Q: The target is a nuclear transport factor 2 family protein from an unclassified Nonomuraea: MTKDNNTDNKAIVQRALTELVGTGDVDALAPLLSDDFRHHRPGAAASTKAEWLGAVRAALVPLAGMRVEIDHVLADGDHVVMHSRRQAPDGGPEIVVVDIWRLDGGRIAEAWEVIEPVSQAATNLTWWAAPVR

The starting antibody Fv, with heavy (HC) and light (LC) chains each numbered sequentially, is: VH: EVQLVESGGGLVQPKGSLKLSCAASGFTFSNYWMNWVRQAPGKGLEWVARIESKLFDYATYYADSVKDRFTISRDDSQSMLYLQMNNLKTEDTAMYYCVRFGFNWENNRFRFNPDYWGQGTLVTVSA VL: DIQMTQSTSSLSASLGDRVTISCRASQDILNRLNWYQQKPDGTVKVLIYYASQLQSGVPSRFSGSGSGTDYSLTISNLEQEDIATYFCQQFLGRHSTFGGGTKLEIK

Modelled complex:
Amino acid sequence: MTKDNNTDNKAIVQRALTELVGTGDVDALAPLLSDDFRHHRPGAAASTKAEWLGAVRAALVPLAGMRVEIDHVLADGDHVVMHSRRQAPDGGPEIVVVDIWRLDGGRIAEAWEVIEPVSQAATNLTWWAAPVR
Amino acid sequence: EVQLVESGGGLVQPKGSLKLSCAASGFTFSNYWMNWVRQAPGKGLEWVARIESKLFDYATYYADSVKDRFTISRDDSQSMLYLQMNNLKTEDTAMYYCVRFGFNWENNRFRFNPDYWGQGTLVTVSA
Amino acid sequence: DIQMTQSTSSLSASLGDRVTISCRASQDILNRLNWYQQKPDGTVKVLIYYASQLQSGVPSRFSGSGSGTDYSLTISNLEQEDIATYFCQQFLGRHSTFGGGTKLEIK
Repeated sequence: MTKDNNTDNKAIVQRALTELVGTGDVDALAPLLSDDFRHHRPGAAASTKAEWLGAVRAALVPLAGMRVEIDHVLADGDHVVMHSRRQAPDGGPEIVVVDIWRLDGGRIAEAWEVIEPVSQAATNLTWWAAPVR
Repeated sequence: EVQLVESGGGLVQPKGSLKLSCAASGFTFSNYWMNWVRQAPGKGLEWVARIESKLFDYATYYADSVKDRFTISRDDSQSMLYLQMNNLKTEDTAMYYCVRFGFNWENNRFRFNPDYWGQGTLVTVSA
Repeated sequence: DIQMTQSTSSLSASLGDRVTISCRASQDILNRLNWYQQKPDGTVKVLIYYASQLQSGVPSRFSGSGSGTDYSLTISNLEQEDIATYFCQQFLGRHSTFGGGTKLEIK
């Protein structure tokens, strides 16, 4: 009964995103993550909490004022899926992002992020074709 | 139309107390971060306090100059913002503005709130 | 707290001039900086957010630049309506602070 608190889980994820892409207040972001937090990207080893927060800090200036529009926020059990479109400031690059967040005890314990740059989307439809050169 | 209307200003003696109110209309108040900003006569703008929306657990933040003397609060059911000011000092004399500024989620969009300012209410702290 | 310094408290310029107003932070504020215009009647509006991004509806003759601790607001082709006081504001973290303001007058 209390484990199926989808509204609370969505709110935790939205708050984390606000700190991540908005204020840039890493001190407010860090308590939302569990101590053993892991972040996953395709083709890379999982990042620890410290490694991921370091990457966040590095992005705070280049992505200051990034536009974010959420198309879907779906929750089931302890997982939240967020589907968003994001654009770097000043008419910069657009990306589509899918984030999958796993919550444990009211904190984000694990995340998977898939990014598709809009400029590459048509090329990615032929992922099976050898590069032309 | 977005409106922010401050009230409750007036003349008060040092070490006295005063409570300011801001009536909000024209937007979904509960979704927005709210602030107080003040301007002493002939001086610049000074941020005083912020209270965040329910999504952020109504977190509060204060300028060092007012911390432990002022309390920001809100009533989402009445669309009201408040500033309780205690142990007032002559340097607290200022026009106090209710300001909608900060980050918000509206219609599944992450928004940087447009800056809307009320007309202000004058607080004078004088012996 | 992070201190914001606008070293020039007032500035006089002629119509059509290019004017630059400076703002310095006591530490790196990671481009979390807004510029505000306060008209003589007391009304305040945001011109620039995140150091360089123009607010919708603000004329393109306004621009912002800078990074780290040093930021600038530039007004090109100065017009009569630009008579105002200009404030920078940092919003890094939990505490926000404003610069002291720069009053712009037309000769």

A: Every structure and outcome here is computed, with no binding measured.

Q: The first variant swaps R to K at LC position 32 and Y to P at LC position 50. LC R32 hydrogen-bonds to the target backbone at G22, T23 and L60, and LC Y50 does so at G22. Is binding predicted to strengthen or weaken?

A: To weaken sharply, with no reliable pose emerging. Lysine offers fewer hydrogen-bond donors and proline may distort the loop, but either swap could be responsible.

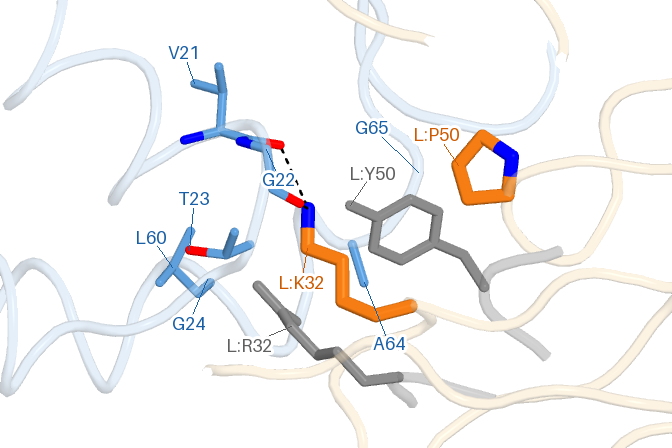
LC R32K and Y50P near target G22, T23, L60 and A64, with old side chains gray, new ones orange and target residues blue. Here and below, any dashes link polar atoms that lie close in one sampled model; the discussion ignores those that don't recur across predictions.

Q: HC F110 rests against target T18, V21, G22 and V68. What does F to E at position 110 do to predicted binding?

A: It weakens it greatly, leaving the placement uncertain. Burying a charge on this largely nonpolar patch is probably costly.

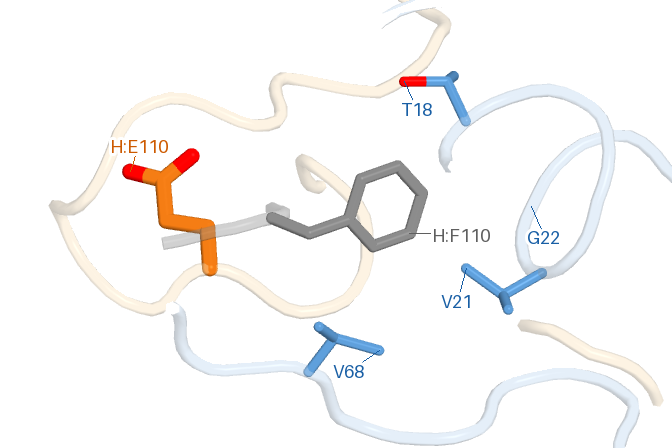
HC F110E, overlaid on the earlier pose, with target T18, V21, G22 and V68.

Q: Take F to L at HC position 103 with N to M at LC position 31. HC F103 lies on target G22 and T23, while LC N31 grazes V61 and A64. How does this stack up against the incumbent?

A: Behind it, as modelled. Methionine settles against target V61 and A64, but leucine keeps only G22, and HC backbone bonds to target V68 and I70 disappear. Losing the ring may outweigh methionine's gain.

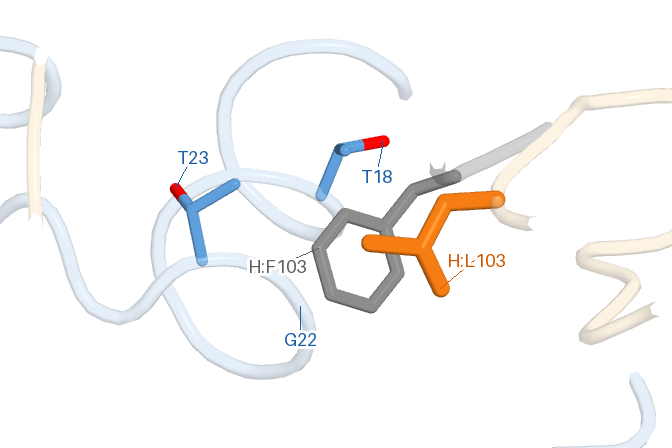
HC F103L beside target T18, G22 and T23.

Q: Could N to D at HC position 108, with Y to L at LC position 50, boost binding? HC N108 pairs backbones with target I70, and LC Y50 meets G22, A64 and G65.

A: Yes, a boost is predicted, and this becomes the incumbent. HC D108 trades target I70 for V73 and a salt bridge with K10. LC L50 makes no lasting contact, but LC G93 gains a backbone bond to target T23. The charge pair plausibly helps, though the swaps' shares are unknown.

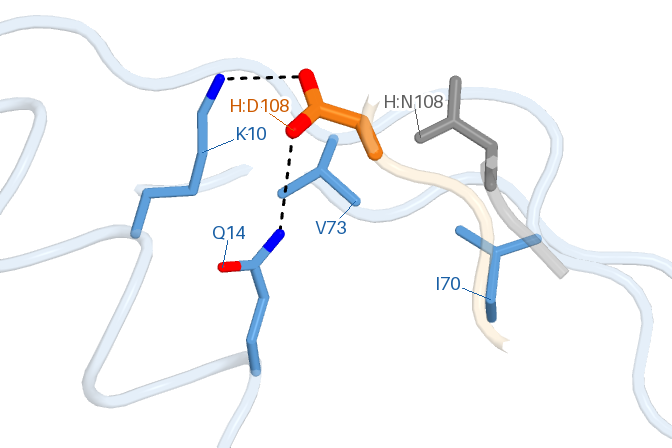
HC N108D among target K10, Q14, I70 and V73.

Q: HC F110 now touches target T18, V21 and I70. Can F to H at position 110 be regarded as beneficial?

A: No, it is predicted to be very detrimental, with no dependable pose. Together with the glutamate result, this suggests the patch needs a nonpolar side chain and a ring alone is insufficient.

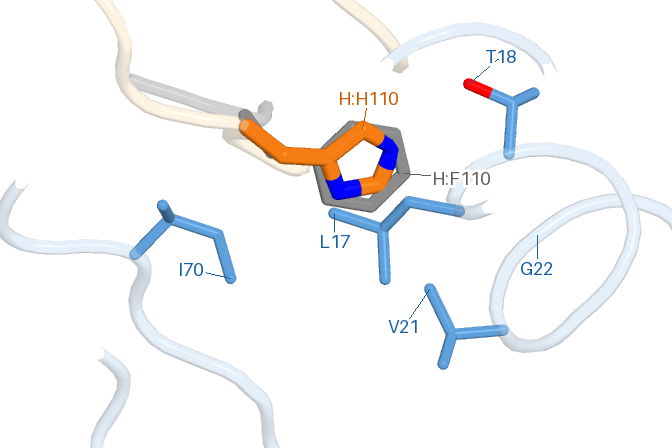
HC F110H with target L17, T18, V21, G22 and I70.

Q: Next come Q to R at LC position 53, which skims target R67, and G to R at LC position 93, backbone-bonded to T23. Is stronger or weaker binding expected?

A: Stronger, and both swaps carry forward. LC R93 keeps that bond and lies against target D25, which gains a salt bridge with LC R94. Positive charge near this acid may explain the gain. LC R53 leans on target R67 despite their like charges, so its contribution is unclear.

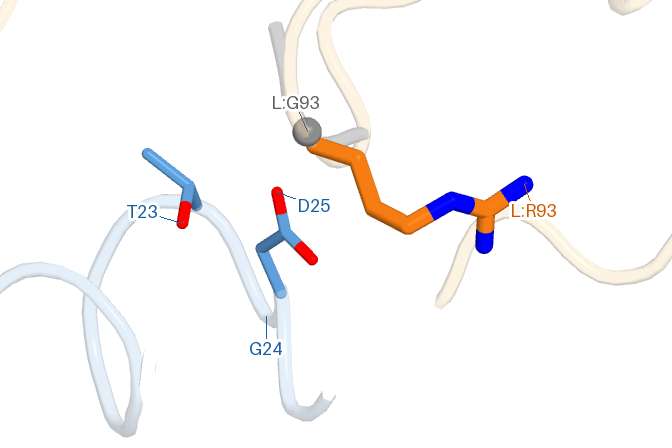
LC G93R beside target T23, G24 and D25.

Q: LC L50 has no consistent target contact. Does L to F at position 50 weaken or strengthen binding?

A: It strengthens predicted binding, giving a new incumbent. The ring only brushes target V21 and G22, so contacts do little to explain the gain.

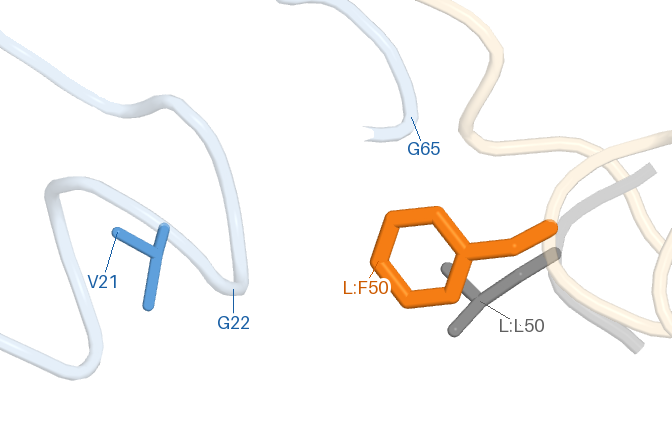
LC L50F near target V21, G22 and G65.

Q: HC F103 now covers target T18, G22 and T23, and LC F50 brushes V21 and G22. How does F to L at HC position 103, with F to Y at LC position 50, compare with the incumbent?

A: It falls far behind in the prediction. Tyrosine hydrogen-bonds to the backbone of target G22, but leucine loses T18 and T23. Reduced coverage is a plausible cause, though neither swap is isolated.

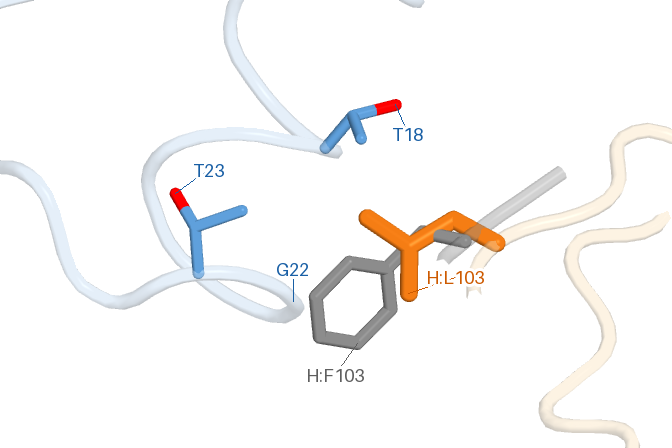
HC F103L with target T18, G22 and T23.

Q: HC W105 lies against target Q14, L17 and I70 and hydrogen-bonds to Q14 and T18, while HC D108 pairs with K10. Could W to F at position 105, with D to N at position 108, improve binding?

A: No, a large drop is expected. HC F105 touches only target I70, and HC N108 returns to its backbone bond there. Losing the indole's bulk and hydrogen-bond donor, along with the salt bridge, probably costs more than that bond repays.

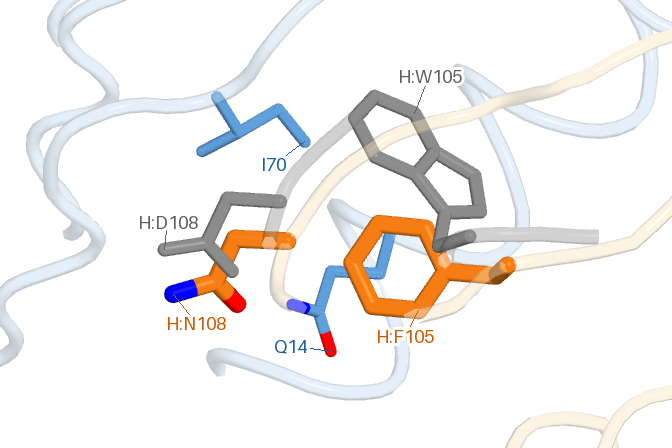
HC W105F and D108N near target Q14 and I70, with the old binder overlaid on the new pose.

Q: Is F to T at HC position 103, the ring over target T18, G22 and T23, beneficial on its own?

A: No, the modelled effect is strongly detrimental. Threonine scarcely reaches target G22, and LC R93 loses T23 and D25. Glycine has no side chain, so this surface probably needs a broad ring to cover it.

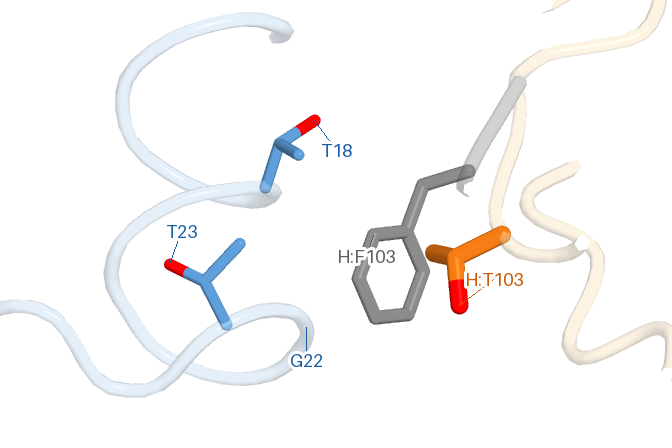
HC F103T beside target T18, G22 and T23.

Q: HC L55 touches target A11 and bonds through its backbone to R15, while HC F56 rests on R15 and T18. With L to S at position 55 and F to S at position 56, does predicted binding rise or fall?

A: It falls. Both serines make only glancing contact, apparently too small to cover this helix face.

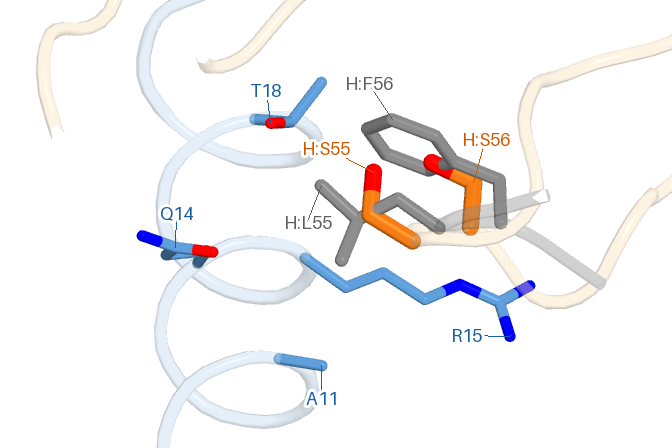
HC L55S and F56S along target A11, Q14, R15 and T18.

Q: What about F to Y at LC position 50, near target V21 and G22, with R to P at LC position 93, which holds T23 and D25? Weaker or stronger?

A: Much weaker, by prediction. Tyrosine grazes the same residues, while proline loses steady contact. Proline lacks a backbone NH and restricts the loop, making it the likelier cause, though tyrosine is not cleared.

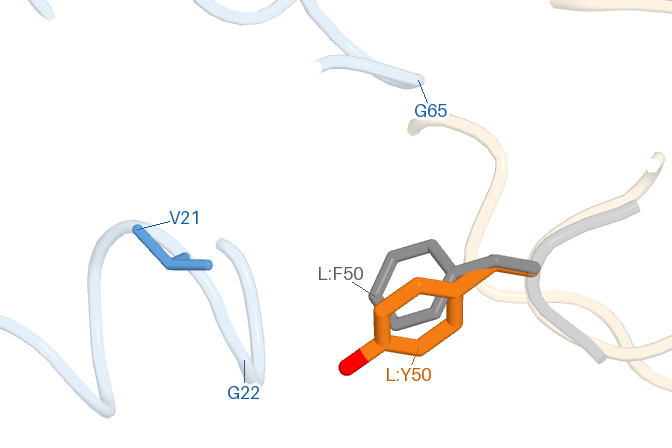
LC F50Y near target V21, G22 and G65.

Q: Consider F to Y at HC position 103, over target T18, G22 and T23, with L to S at LC position 92, against G24. Where does this stand against the incumbent?

A: It is predicted to trail. Tyrosine keeps the ring's contacts and adds a hydrogen bond to target G22. Serine loses G24, and neighboring LC R93 releases T23 and D25. The loss may therefore stem from the LC loop.

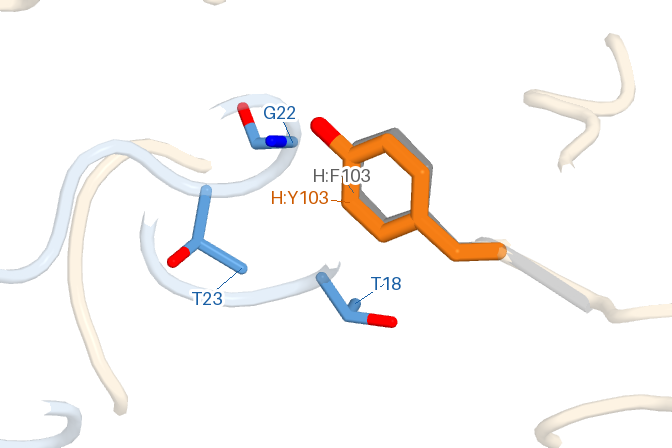
HC F103Y with target T18, G22 and T23.

Q: HC L55 meets target A11 and R15, and LC F91 lightly touches G22 and T23. Could L to Y at HC position 55, with F to L at LC position 91, boost binding?

A: No, predicted binding drops steeply and no trustworthy pose remains. Tyrosine might crowd the helix, or leucine might undermine nearby loops, but there are no contacts to judge by.

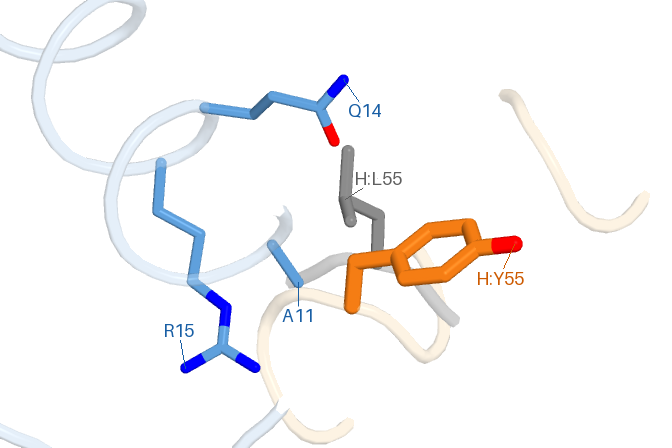
HC L55Y, overlaid on the earlier pose, near target A11, Q14 and R15.

Q: Which design comes out best?

A: The one carrying HC D108 and LC F50, R53 and R93, predicted to bind far better than the start, with a confidently modelled interface: VH: EVQLVESGGGLVQPKGSLKLSCAASGFTFSNYWMNWVRQAPGKGLEWVARIESKLFDYATYYADSVKDRFTISRDDSQSMLYLQMNNLKTEDTAMYYCVRFGFNWENDRFRFNPDYWGQGTLVTVSA VL: DIQMTQSTSSLSASLGDRVTISCRASQDILNRLNWYQQKPDGTVKVLIYFASRLQSGVPSRFSGSGSGTDYSLTISNLEQEDIATYFCQQFLRRHSTFGGGTKLEIK

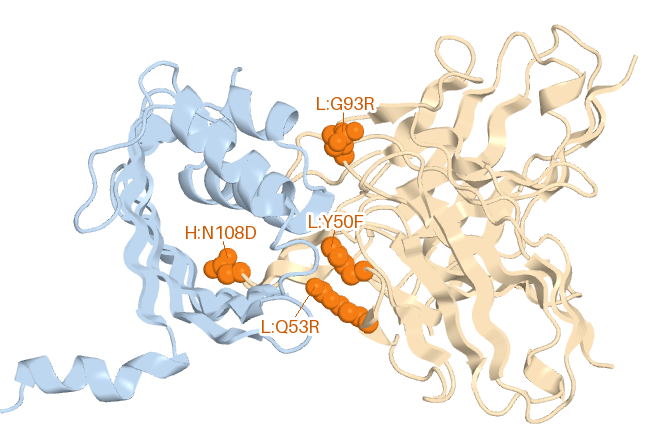
The final complex, with the target pale blue, the binder pale orange and changed side chains as orange spheres.

Q: What does this target want from a binder?

A: The predictions most clearly favor nonpolar rings at HC F103 and F110, covering target T18 and V21 to T23. Phenylalanine also beats leucine at LC position 50.

Evidence from paired swaps supports HC W105 against target Q14, L17 and I70, hydrophobic HC L55 and F56 along the helix, LC L92 on G24, and LC R32 bonding to the target backbone. Complementary charge appears useful too: HC D108 at target K10, and LC R93 and R94 near D25.

The predictions disfavor polar replacements at HC position 110, smaller side chains at HC position 103 and, less certainly, proline at LC positions 50 and 93.